Designing an antibody Fv against an Arthrobacter DUF1918 domain-containing protein

The target, a DUF1918 domain-containing protein: MTLPTITATPTRIRNLGALRRGDAVEARIENDVQYRGRVVRTAPGVGLVWIREDEGGDRRTVSQSDYSIWRVPEVA

The starting Fv: VH: QVQLVQSGAEVKKPGASVKVSCKAFGYIYGDLEIHWVRQAPGQGLEWVGWIKLNLGVYNYAQKFQGRVTMTRDTSISTAYMELSRLRSDDTAVYYCARLSHDTPALDIWGQGTMVTVSS VL: DIQMTQSPSSVSASVGDRVTIACRASESVYDDLNWYQQRPGKAPQLLIYAADNLHSGVPSRFSGSGSGTDFTLTINSLQPEDFATYYCQQDLNSLLTFGGGTKLEIK

Backbone model:
């Protein structure tokens, strides 16, 4: 064993207030990942999260009404 | 490069309503998010709320719930803020400002609209 | 609502001075803290975003620091055009709050 690896699975976030800027997230439709990125800001009261996509760096507005949001934990 | 131009000054009586417009000019990338911020004479900045022009989703400061309505007309890239049941302490300059596409900050501001409420 | 407290409310300083302005949040806003400059009779202008990032075109004599609840704006070698009012502003959960402002006056 060279180094221990800790693997954690993404968890669904239903309360967007639990997200913080910089959190790694996925936006999914029927468990199929549509976007991956980092949280830029949230508006939990209106069901929005803004992410900066990992590929391309585009800022994307994601509505919780259209996507499920999953937090991808950092490997510790 | 985006520029925000607001409607002209208004004088209103207590109990009336006012509707201020904010028109965006220039290249608009993505869904424009417009914030409204007011400043009473000699006072600080007070956030009123925001609206996203394409989505039409909005959020208001608690203080203004029930008195403010934010709308838009996407065909002319214009946001509106309507404040009802005006009181003398609503006298202020009302600014619109864009939330930057790249950063969560208000990087472009309109020129301001003076709203005076007096008997 | 998150309360933002700025101190001092006003400060007198001379050209060339180093000035610091403090901003305190009633609860952690992480690094979601912006600074604005407002000259008399003008709309505010963005200076610093996300605690310590200079907005494009802002002179390097301006700097920001802090995280959580305590933040500082520093102006090194004050220039005549820096006499203005400065506001901090948090953007947690897209429910914005401004500080009360700090007026910087010429001594």
């Amino acid at each position: 064993m060279t180094l221990p690896t800790i693997t954690a699975t993404p968890t669904r976030i239903r309360n967007l207030g639990a997200l913080r800027r910089g959190d790694a997230v996925e936006a999914r439709i029927e468990n199929d990942v549509q976007y991956r990125g980092r949280v830029v800001r949230t508006a939990p009261g209106v069901g929005l999260v803004w992410i900066r996509e990992d590929e391309g760096g585009d800022r994307r507005t994601v509505s919780q009404s259209d996507y499920s949001i999953w937090r991808v934990p950092e490997v510790a | 490069q985006v520029q925000l131009v607001q409607s002209g000054a208004e004088v209103k009586k207590p109990g009336a309503s006012v509707k201020v417009s904010c028109k965006a000019f220039g290249y608009i990338y993505g869904d424009l998010e417009i914030h409204w911020v007011r400043q009473a004479p000699g006072q600080g900045l007070e956030w009123v709320g925001w609206i996203k022009l394409n989505l039409g989703v909005y959020n208001y400061a608690q203080k203004f719930q029930g008195r403010v309505t934010m709308t838009r007309d996407t065909s002319i890239s214009t946001a509106y803020m309507e404040l009802s049941r005006l009181r003398s302490d609503d006298t202020a300059v009302y600014y619109c400002a864009r939330l930057s596409h790249d950063t969560p900050a208000l990087d472009i501001w309109g020129q301001g609209t003076m709203v005076t409420v007096s008997s | 609502d998150i309360q933002m407290t700025q101190s001092p409310s006003s400060v007198s300083a001379s050209v060339g001075d180093r000035v610091t302005i403090a901003c305190r949040a009633s609860e952690s806003v992480y690094d979601d803290l912006n600074w604005y400059q407002q000259r008399p009779g003008k709309a505010p202008q963005l200076l610093i975003y996300a605690a310590d990032n200079l907005h494009s075109g802002v002179p390097s004599r301006f700097s920001g620091s802090g995280s959580g609840t305590d933040f500082t704006l520093t102006i090194n070698s004050l220039q005549p055009e820096d006499f203005a009012t400065y506001y901090c502003q948090q953007d947690l959960n897209s429910l914005l709050t401004f500080g009360g402002g700090t007026k910087l006056e010429i001594k």

The site centres on target strands carrying Val40, Arg41, Thr42, Ala43, Leu48, Trp50, Arg52, Arg59 and Thr61, with loops adding Arg20, Arg21, Pro44 and Val46. Target residues take no prefix. Binder residues are marked H: (heavy) or L: (light) and numbered sequentially along each chain.

At the start, CDR-H2 covers the hydrophobic patch around Val46, CDR-H3 reaches Arg52 and Arg59, and H:Glu33 pairs with Arg41. CDR-L1 faces Arg20 and Arg21, while CDR-L3 lies along Thr42. Each variant is made from the best design so far, called the template, and compared with it. All structures and binding effects here come from computation, not measurement.

1. Relative to the starting template, H:H101D with L:D32Y greatly strengthens the predicted association. L:Tyr32 gives up the aspartate's salt bridge to Arg21, but hydrogen-bonds to that residue's backbone and lies against both Arg21 and Arg41. H:Asp101 keeps the histidine's backbone hydrogen bond to Arg59 and adds packing there. Nearby, H:Asp102 pairs with Arg59 and H:Pro104 meets Val40 and Arg41, while the links from H:Ser100 to Arg59 and L:Asp91 to Arg41 disappear. This comparison cannot divide the credit, and both changes carry forward.

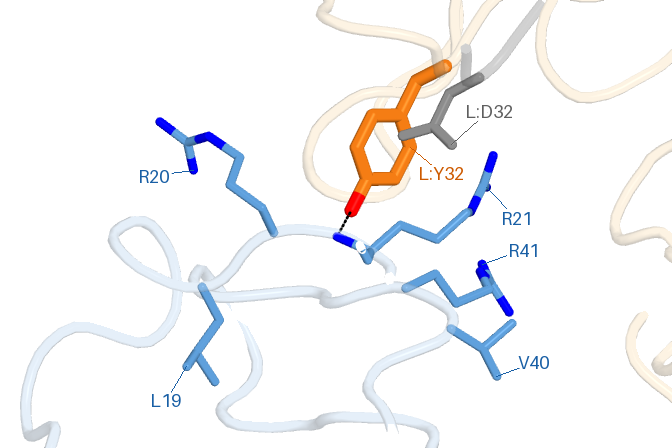
L:D32Y, with the old side chain in gray, the new one in orange, and target residues including Arg21 and Arg41 in blue. Throughout, dashed lines are the polar contacts of just the one model drawn; the discussion ignores those that don't recur across predictions.

2. The binder bearing H:L55K is predicted to underperform the template by a wide margin. H:Leu55 only grazes Thr61, and the lysine variant cannot be placed reliably, so contacts do not explain the loss. Leucine stays.

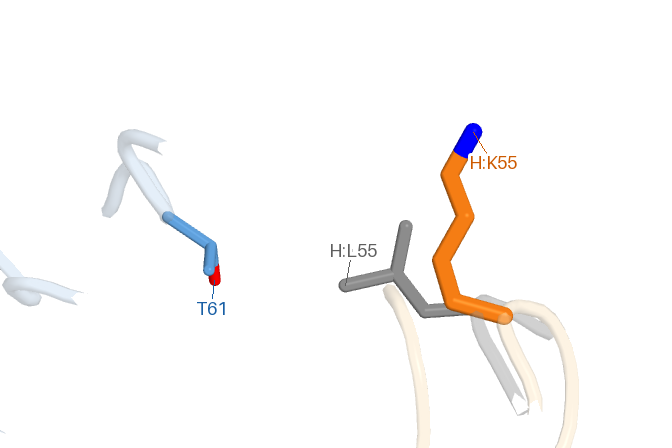
H:L55K near target Thr61, with the variant laid onto the template's pose.

3. Introduced together, H:D102E and L:Y32D are a large setback for predicted binding. The longer H:Glu102 loses the salt bridge to Arg59 and merely brushes it and Arg52. L:Asp32 trades the tyrosine's packing and hydrogen bond for a salt bridge to Arg21, and H:Pro104 leaves Val40 and Arg41. Either change could be responsible, and neither is kept.

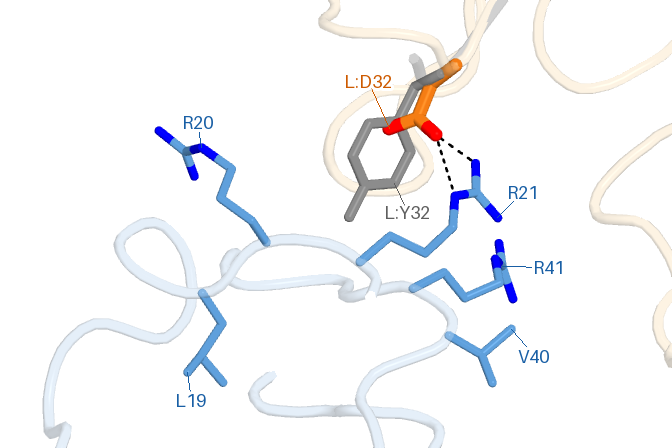
L:Y32D in the double variant, beside target Arg21, Val40 and Arg41.

4. The single L:Y32D variant shows much poorer computed binding. The salt bridge to Arg21 again replaces the tyrosine's contacts, and H:Asp102 and H:Pro104 lose theirs too. This isolates the value of L:Tyr32, which stays. An aromatic ring offers arginines a broad surface, and here that seems to count for more than an opposite charge, perhaps also by helping to seat CDR-H3.

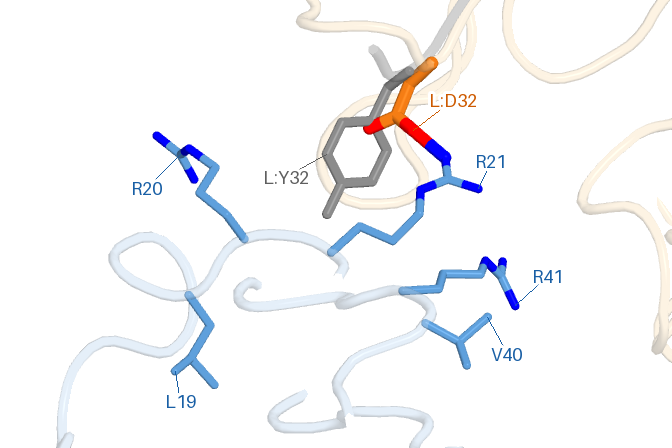
L:Y32D alone, beside target Arg21, Val40 and Arg41.

5. Relative to the template, L:S94F greatly weakens the modelled association. L:Ser94 hydrogen-bonds to Arg41, holds the Thr42 backbone through both its side chain and its main chain, and touches Ala43. Phenylalanine instead contacts Arg20, Arg21 and Val39 through Thr42 in a shifted pose, where H:Trp50 leaves Val46 and H:Asp102 loses Arg59. Broader packing apparently cannot replace well-placed hydrogen bonds, so serine remains.

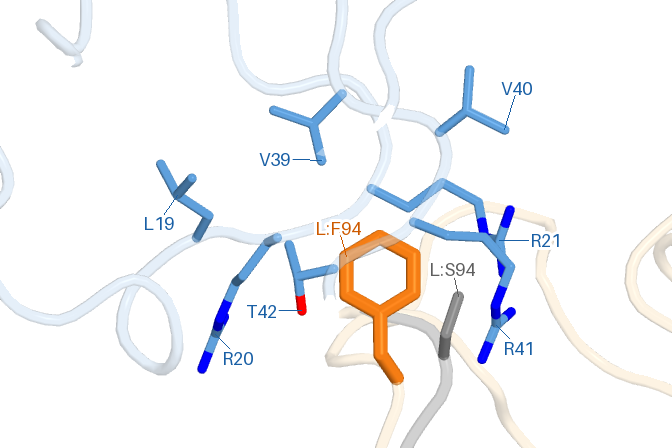
L:S94F near target Arg21, Arg41 and Thr42, with the old binder laid onto the new pose.

6. The binder bearing H:D101Y falls far below the template in predicted binding. H:Asp101 rests against Arg59 and makes a backbone hydrogen bond to it, whereas the tyrosine variant has no dependable pose. Lost charge or added bulk may be the cause. The change is dropped.

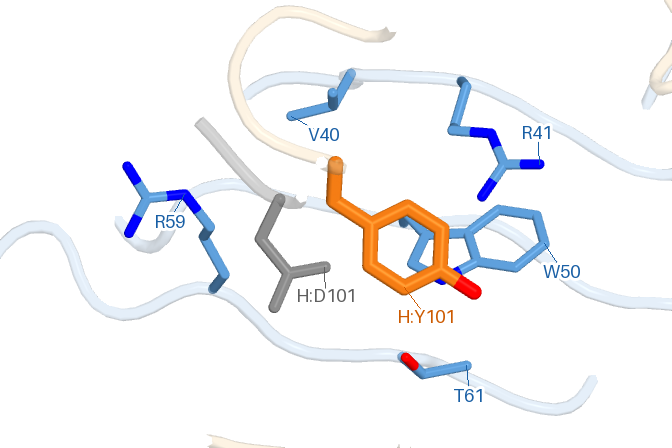
H:D101Y laid onto the template's pose, near target Arg41, Trp50 and Arg59.

7. Introduced into the template, H:D101R is a major setback for computed binding. The backbone hydrogen bond to Arg59 survives, but the packing there goes, as do the H:Pro104 contacts. Together with variant 6, this suggests that a small acidic residue suits the space beside the positive Arg59. Aspartate stays.

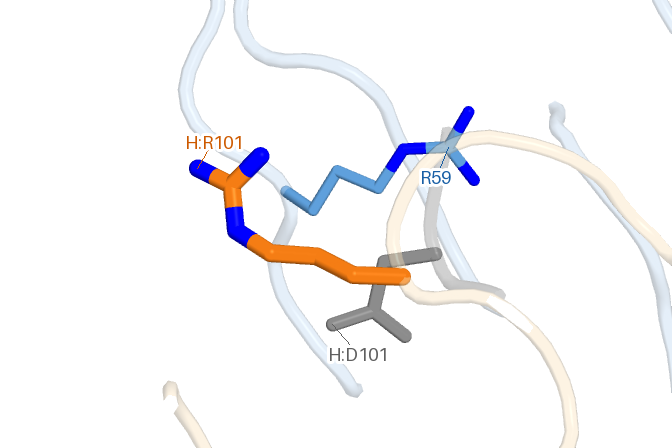
H:D101R beside target Arg59.

8. The variant combining H:E33M and H:D102I shows much poorer predicted binding. Hydrophobic side chains replace the acids that pair with Arg41 and Arg59, respectively, and no trustworthy pose emerges. Lost charge pairing is a plausible reason, although the two effects cannot be separated. Both acids are retained.

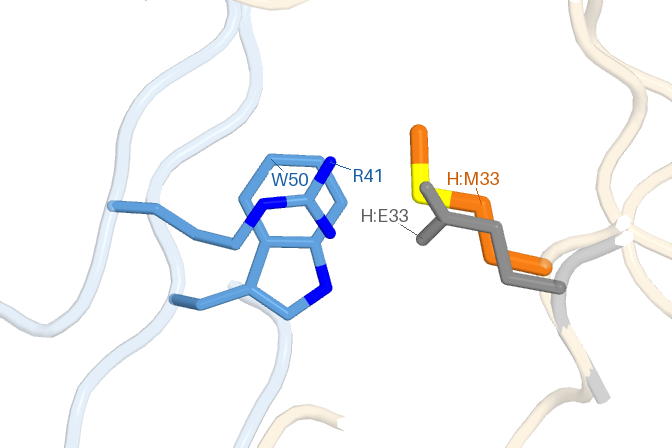
H:E33M laid onto the template's pose, near target Arg41 and Trp50.

9. Relative to the template, H:W50Y sharply weakens the predicted association. H:Trp50 covers Ala43 and Val46, while the tyrosine variant's placement is uncertain. The larger indole may fit this hydrophobic patch better than a phenol does. Tryptophan remains.

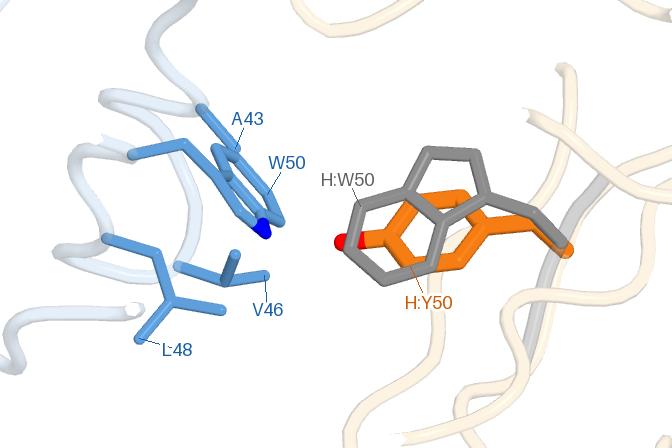
H:W50Y laid onto the template's pose, near target Ala43, Val46, Leu48 and Trp50.

10. The binder bearing L:N93S is predicted to underperform the template. Asparagine and serine both lie against Pro44, so the contacts offer no clear reason. The template is unchanged.

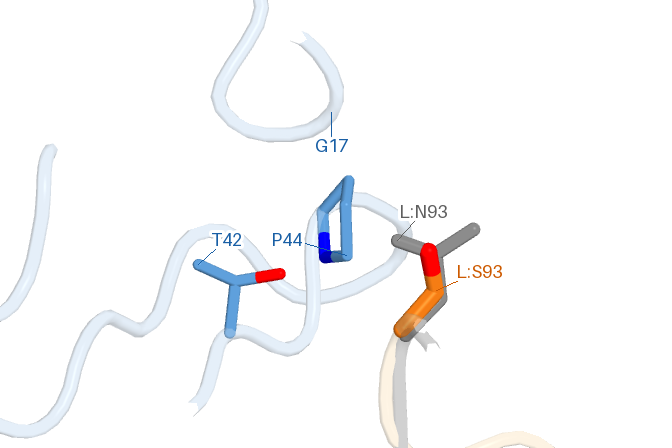
L:N93S near target Gly17, Thr42 and Pro44.

11. Introduced into this binder, H:K52L is an improvement for predicted binding. The lysine rests on target Trp50, whereas leucine only skims it and Leu48. The Arg59 salt bridge passes from H:Asp102 to H:Asp101, and H:Pro104 loses touch with Arg41. Direct packing does not explain the gain, which may come from removing a positive charge facing an arginine-rich surface. H:Leu52 joins the template.

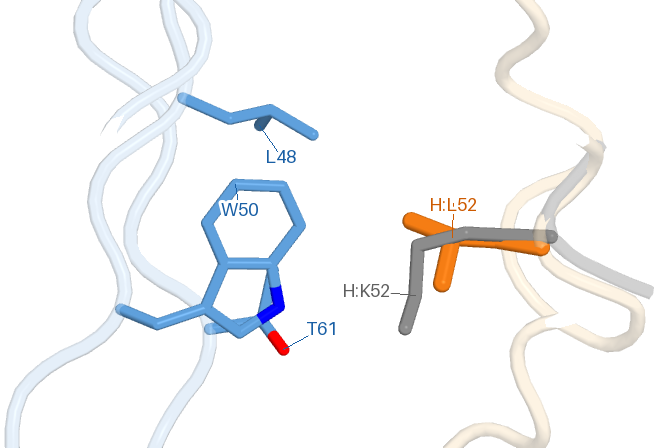
H:K52L near target Leu48, Trp50 and Thr61.

12. The H:P104E variant shows better modelled binding. Proline touches only Val40, but glutamate lies along Val40, Arg41 and Arg59 and forms a salt bridge with Arg59. H:Asp101 also regains its packing on that arginine. The likely benefit is a side chain whose methylene groups pack while its carboxylate meets a positive charge. The change carries forward.

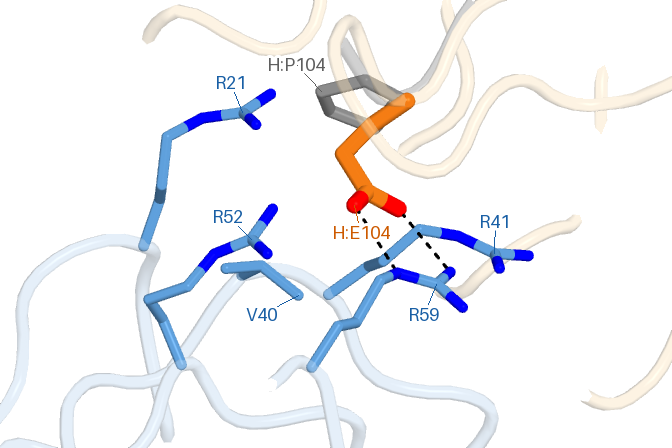
H:P104E among target Val40, Arg41, Arg52 and Arg59.

13. Relative to the template, L:Y32A with L:S94P greatly weakens the computed association. Alanine scarcely reaches Arg21. Proline, lacking both a hydroxyl and a backbone NH, keeps the Ala43 contact but none of the serine's hydrogen bonds. Other binder residues lose packing on Arg41 and Arg20, and a new salt bridge from L:Asp91 to Arg21 evidently fails to compensate. Each change's share is unknown, and neither is kept.

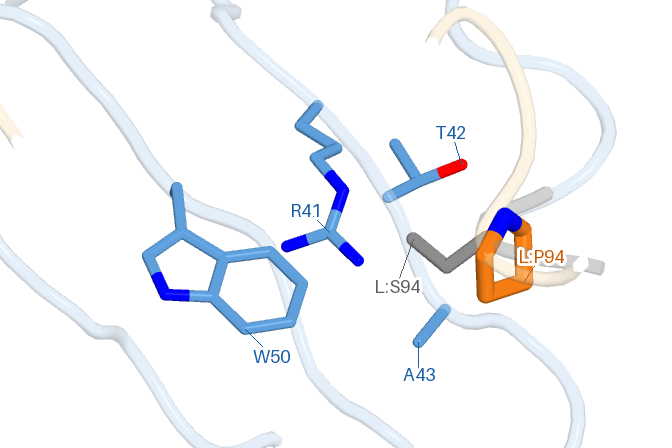
L:S94P beside target Arg41, Thr42 and Ala43.

14. The binder bearing H:L55K, now made from the current template, is predicted to perform about as well as that template. Lysine packs against Thr61, which leucine hardly reaches, but leucine stays. The contrast with variant 2 shows that context matters. Perhaps the extra positive charge is tolerated now that H:Lys52 is gone and H:Glu104 is present.

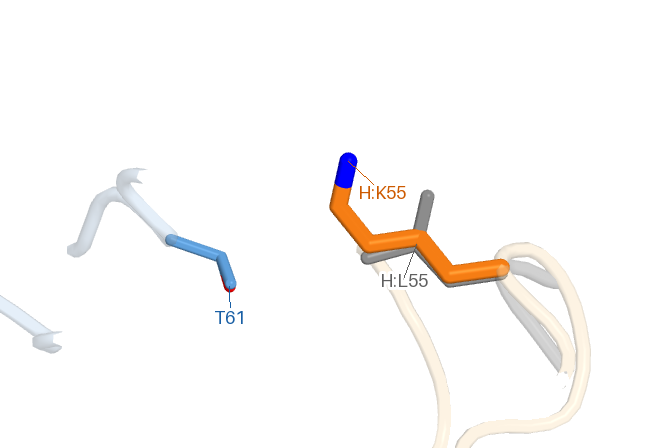
H:L55K beside target Thr61.

15. Introduced into the template, L:S94W is a setback for predicted binding. Tryptophan lies against Arg41 and Ala43 and preserves the main-chain hydrogen bond to Thr42, but loses the serine's other hydrogen bonds. H:Glu104 gains a salt bridge to Arg41, while heavy-chain packing on Arg41 and Ala43 recedes. The surviving main-chain bond may explain why the loss is milder than with phenylalanine, though the templates differ. Serine stays.

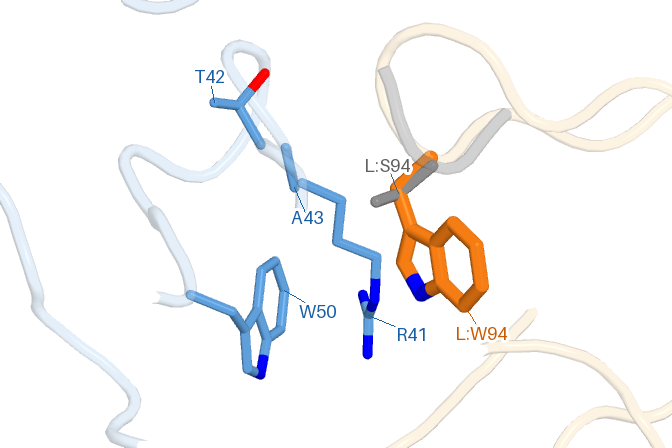
L:S94W beside target Arg41, Thr42, Ala43 and Trp50.

16. The H:E104D variant shows essentially unchanged computed binding. Aspartate no longer packs against Arg59 but keeps the salt bridge and the contacts with Val40 and Arg41, and L:Tyr32 gains a hydrogen bond to the Val40 backbone. Charge appears to matter more than length here. The template retains glutamate.

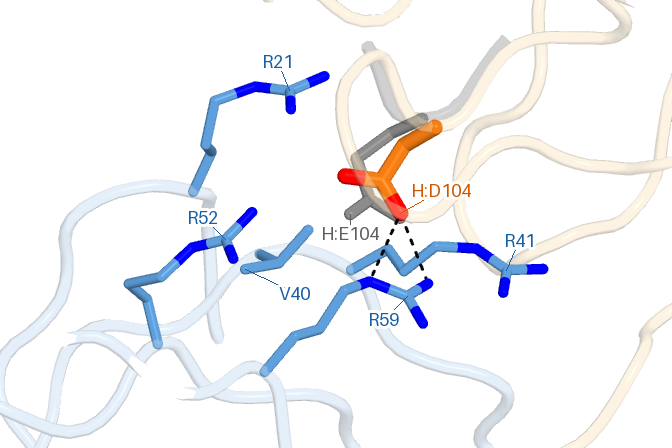
H:E104D among target Val40, Arg41 and Arg59.

17. Relative to the template, H:E33R with L:S94K weakens the predicted association. H:Arg33 forfeits the salt bridge to Arg41 and sits near Arg59, while L:Lys94 gives up the serine's hydrogen bonds and brings its charge close to Arg41. Both touch target Trp50, and L:Asp91 now pairs with Arg41, but repulsion and lost polar bonds probably outweigh these gains. The changes are not tested separately, and both are dropped.

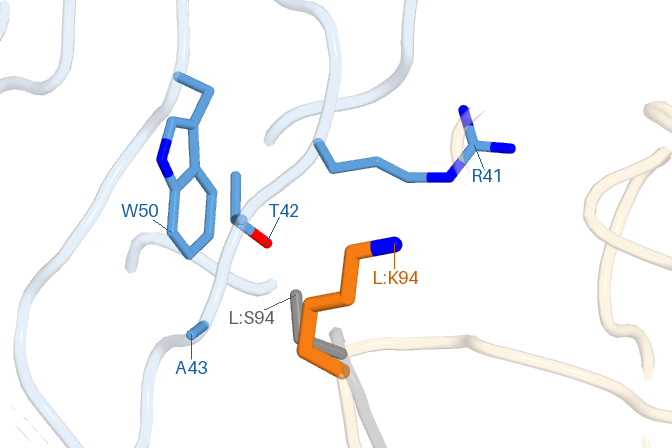
L:S94K beside target Arg41, Thr42, Ala43 and Trp50.

The best design overall is variant 12, which carries H:K52L, H:H101D, H:P104E and L:D32Y. Its interface is modelled with confidence, and its predicted binding is far better than that of the start.

Its sequence: VH: QVQLVQSGAEVKKPGASVKVSCKAFGYIYGDLEIHWVRQAPGQGLEWVGWILLNLGVYNYAQKFQGRVTMTRDTSISTAYMELSRLRSDDTAVYYCARLSDDTEALDIWGQGTMVTVSS VL: DIQMTQSPSSVSASVGDRVTIACRASESVYDYLNWYQQRPGKAPQLLIYAADNLHSGVPSRFSGSGSGTDFTLTINSLQPEDFATYYCQQDLNSLLTFGGGTKLEIK

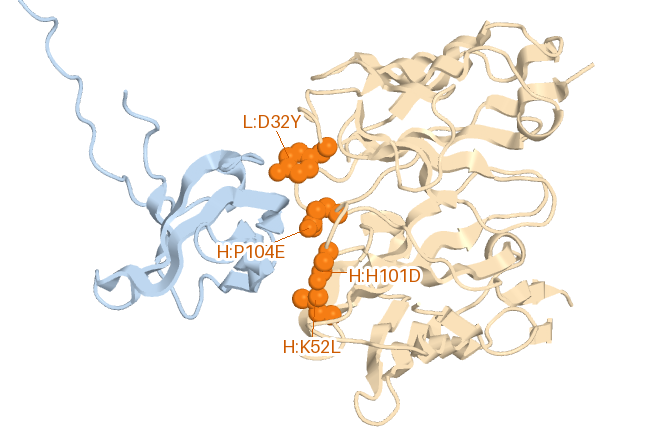
The whole final complex, with the target in pale blue, the binder in pale orange, and side chains that differ from the start as orange spheres.

Against this target, the predictions favor acids placed beside particular arginines: H:Glu33 at Arg41, L:Asp31 at Arg21, and H:Asp101 plus either H:Glu104 or H:Asp104 at Arg59. Where Arg21 and Arg41 can share a ring, however, they prefer the aromatic L:Tyr32 to aspartate. They also favor the small, hydrogen-bonding L:Ser94 at Thr42, L:Asn93 at Pro44, and H:Trp50 over the hydrophobic patch, with H:Val57 and an uncharged H:Leu52 alongside.

They argue against bulky replacements for L:Ser94 or H:Asp101, against shrinking L:Tyr32 or H:Trp50, and generally against adding positive charge near the target's arginines. An added salt bridge or a wider contact is best judged together with the interactions it displaces.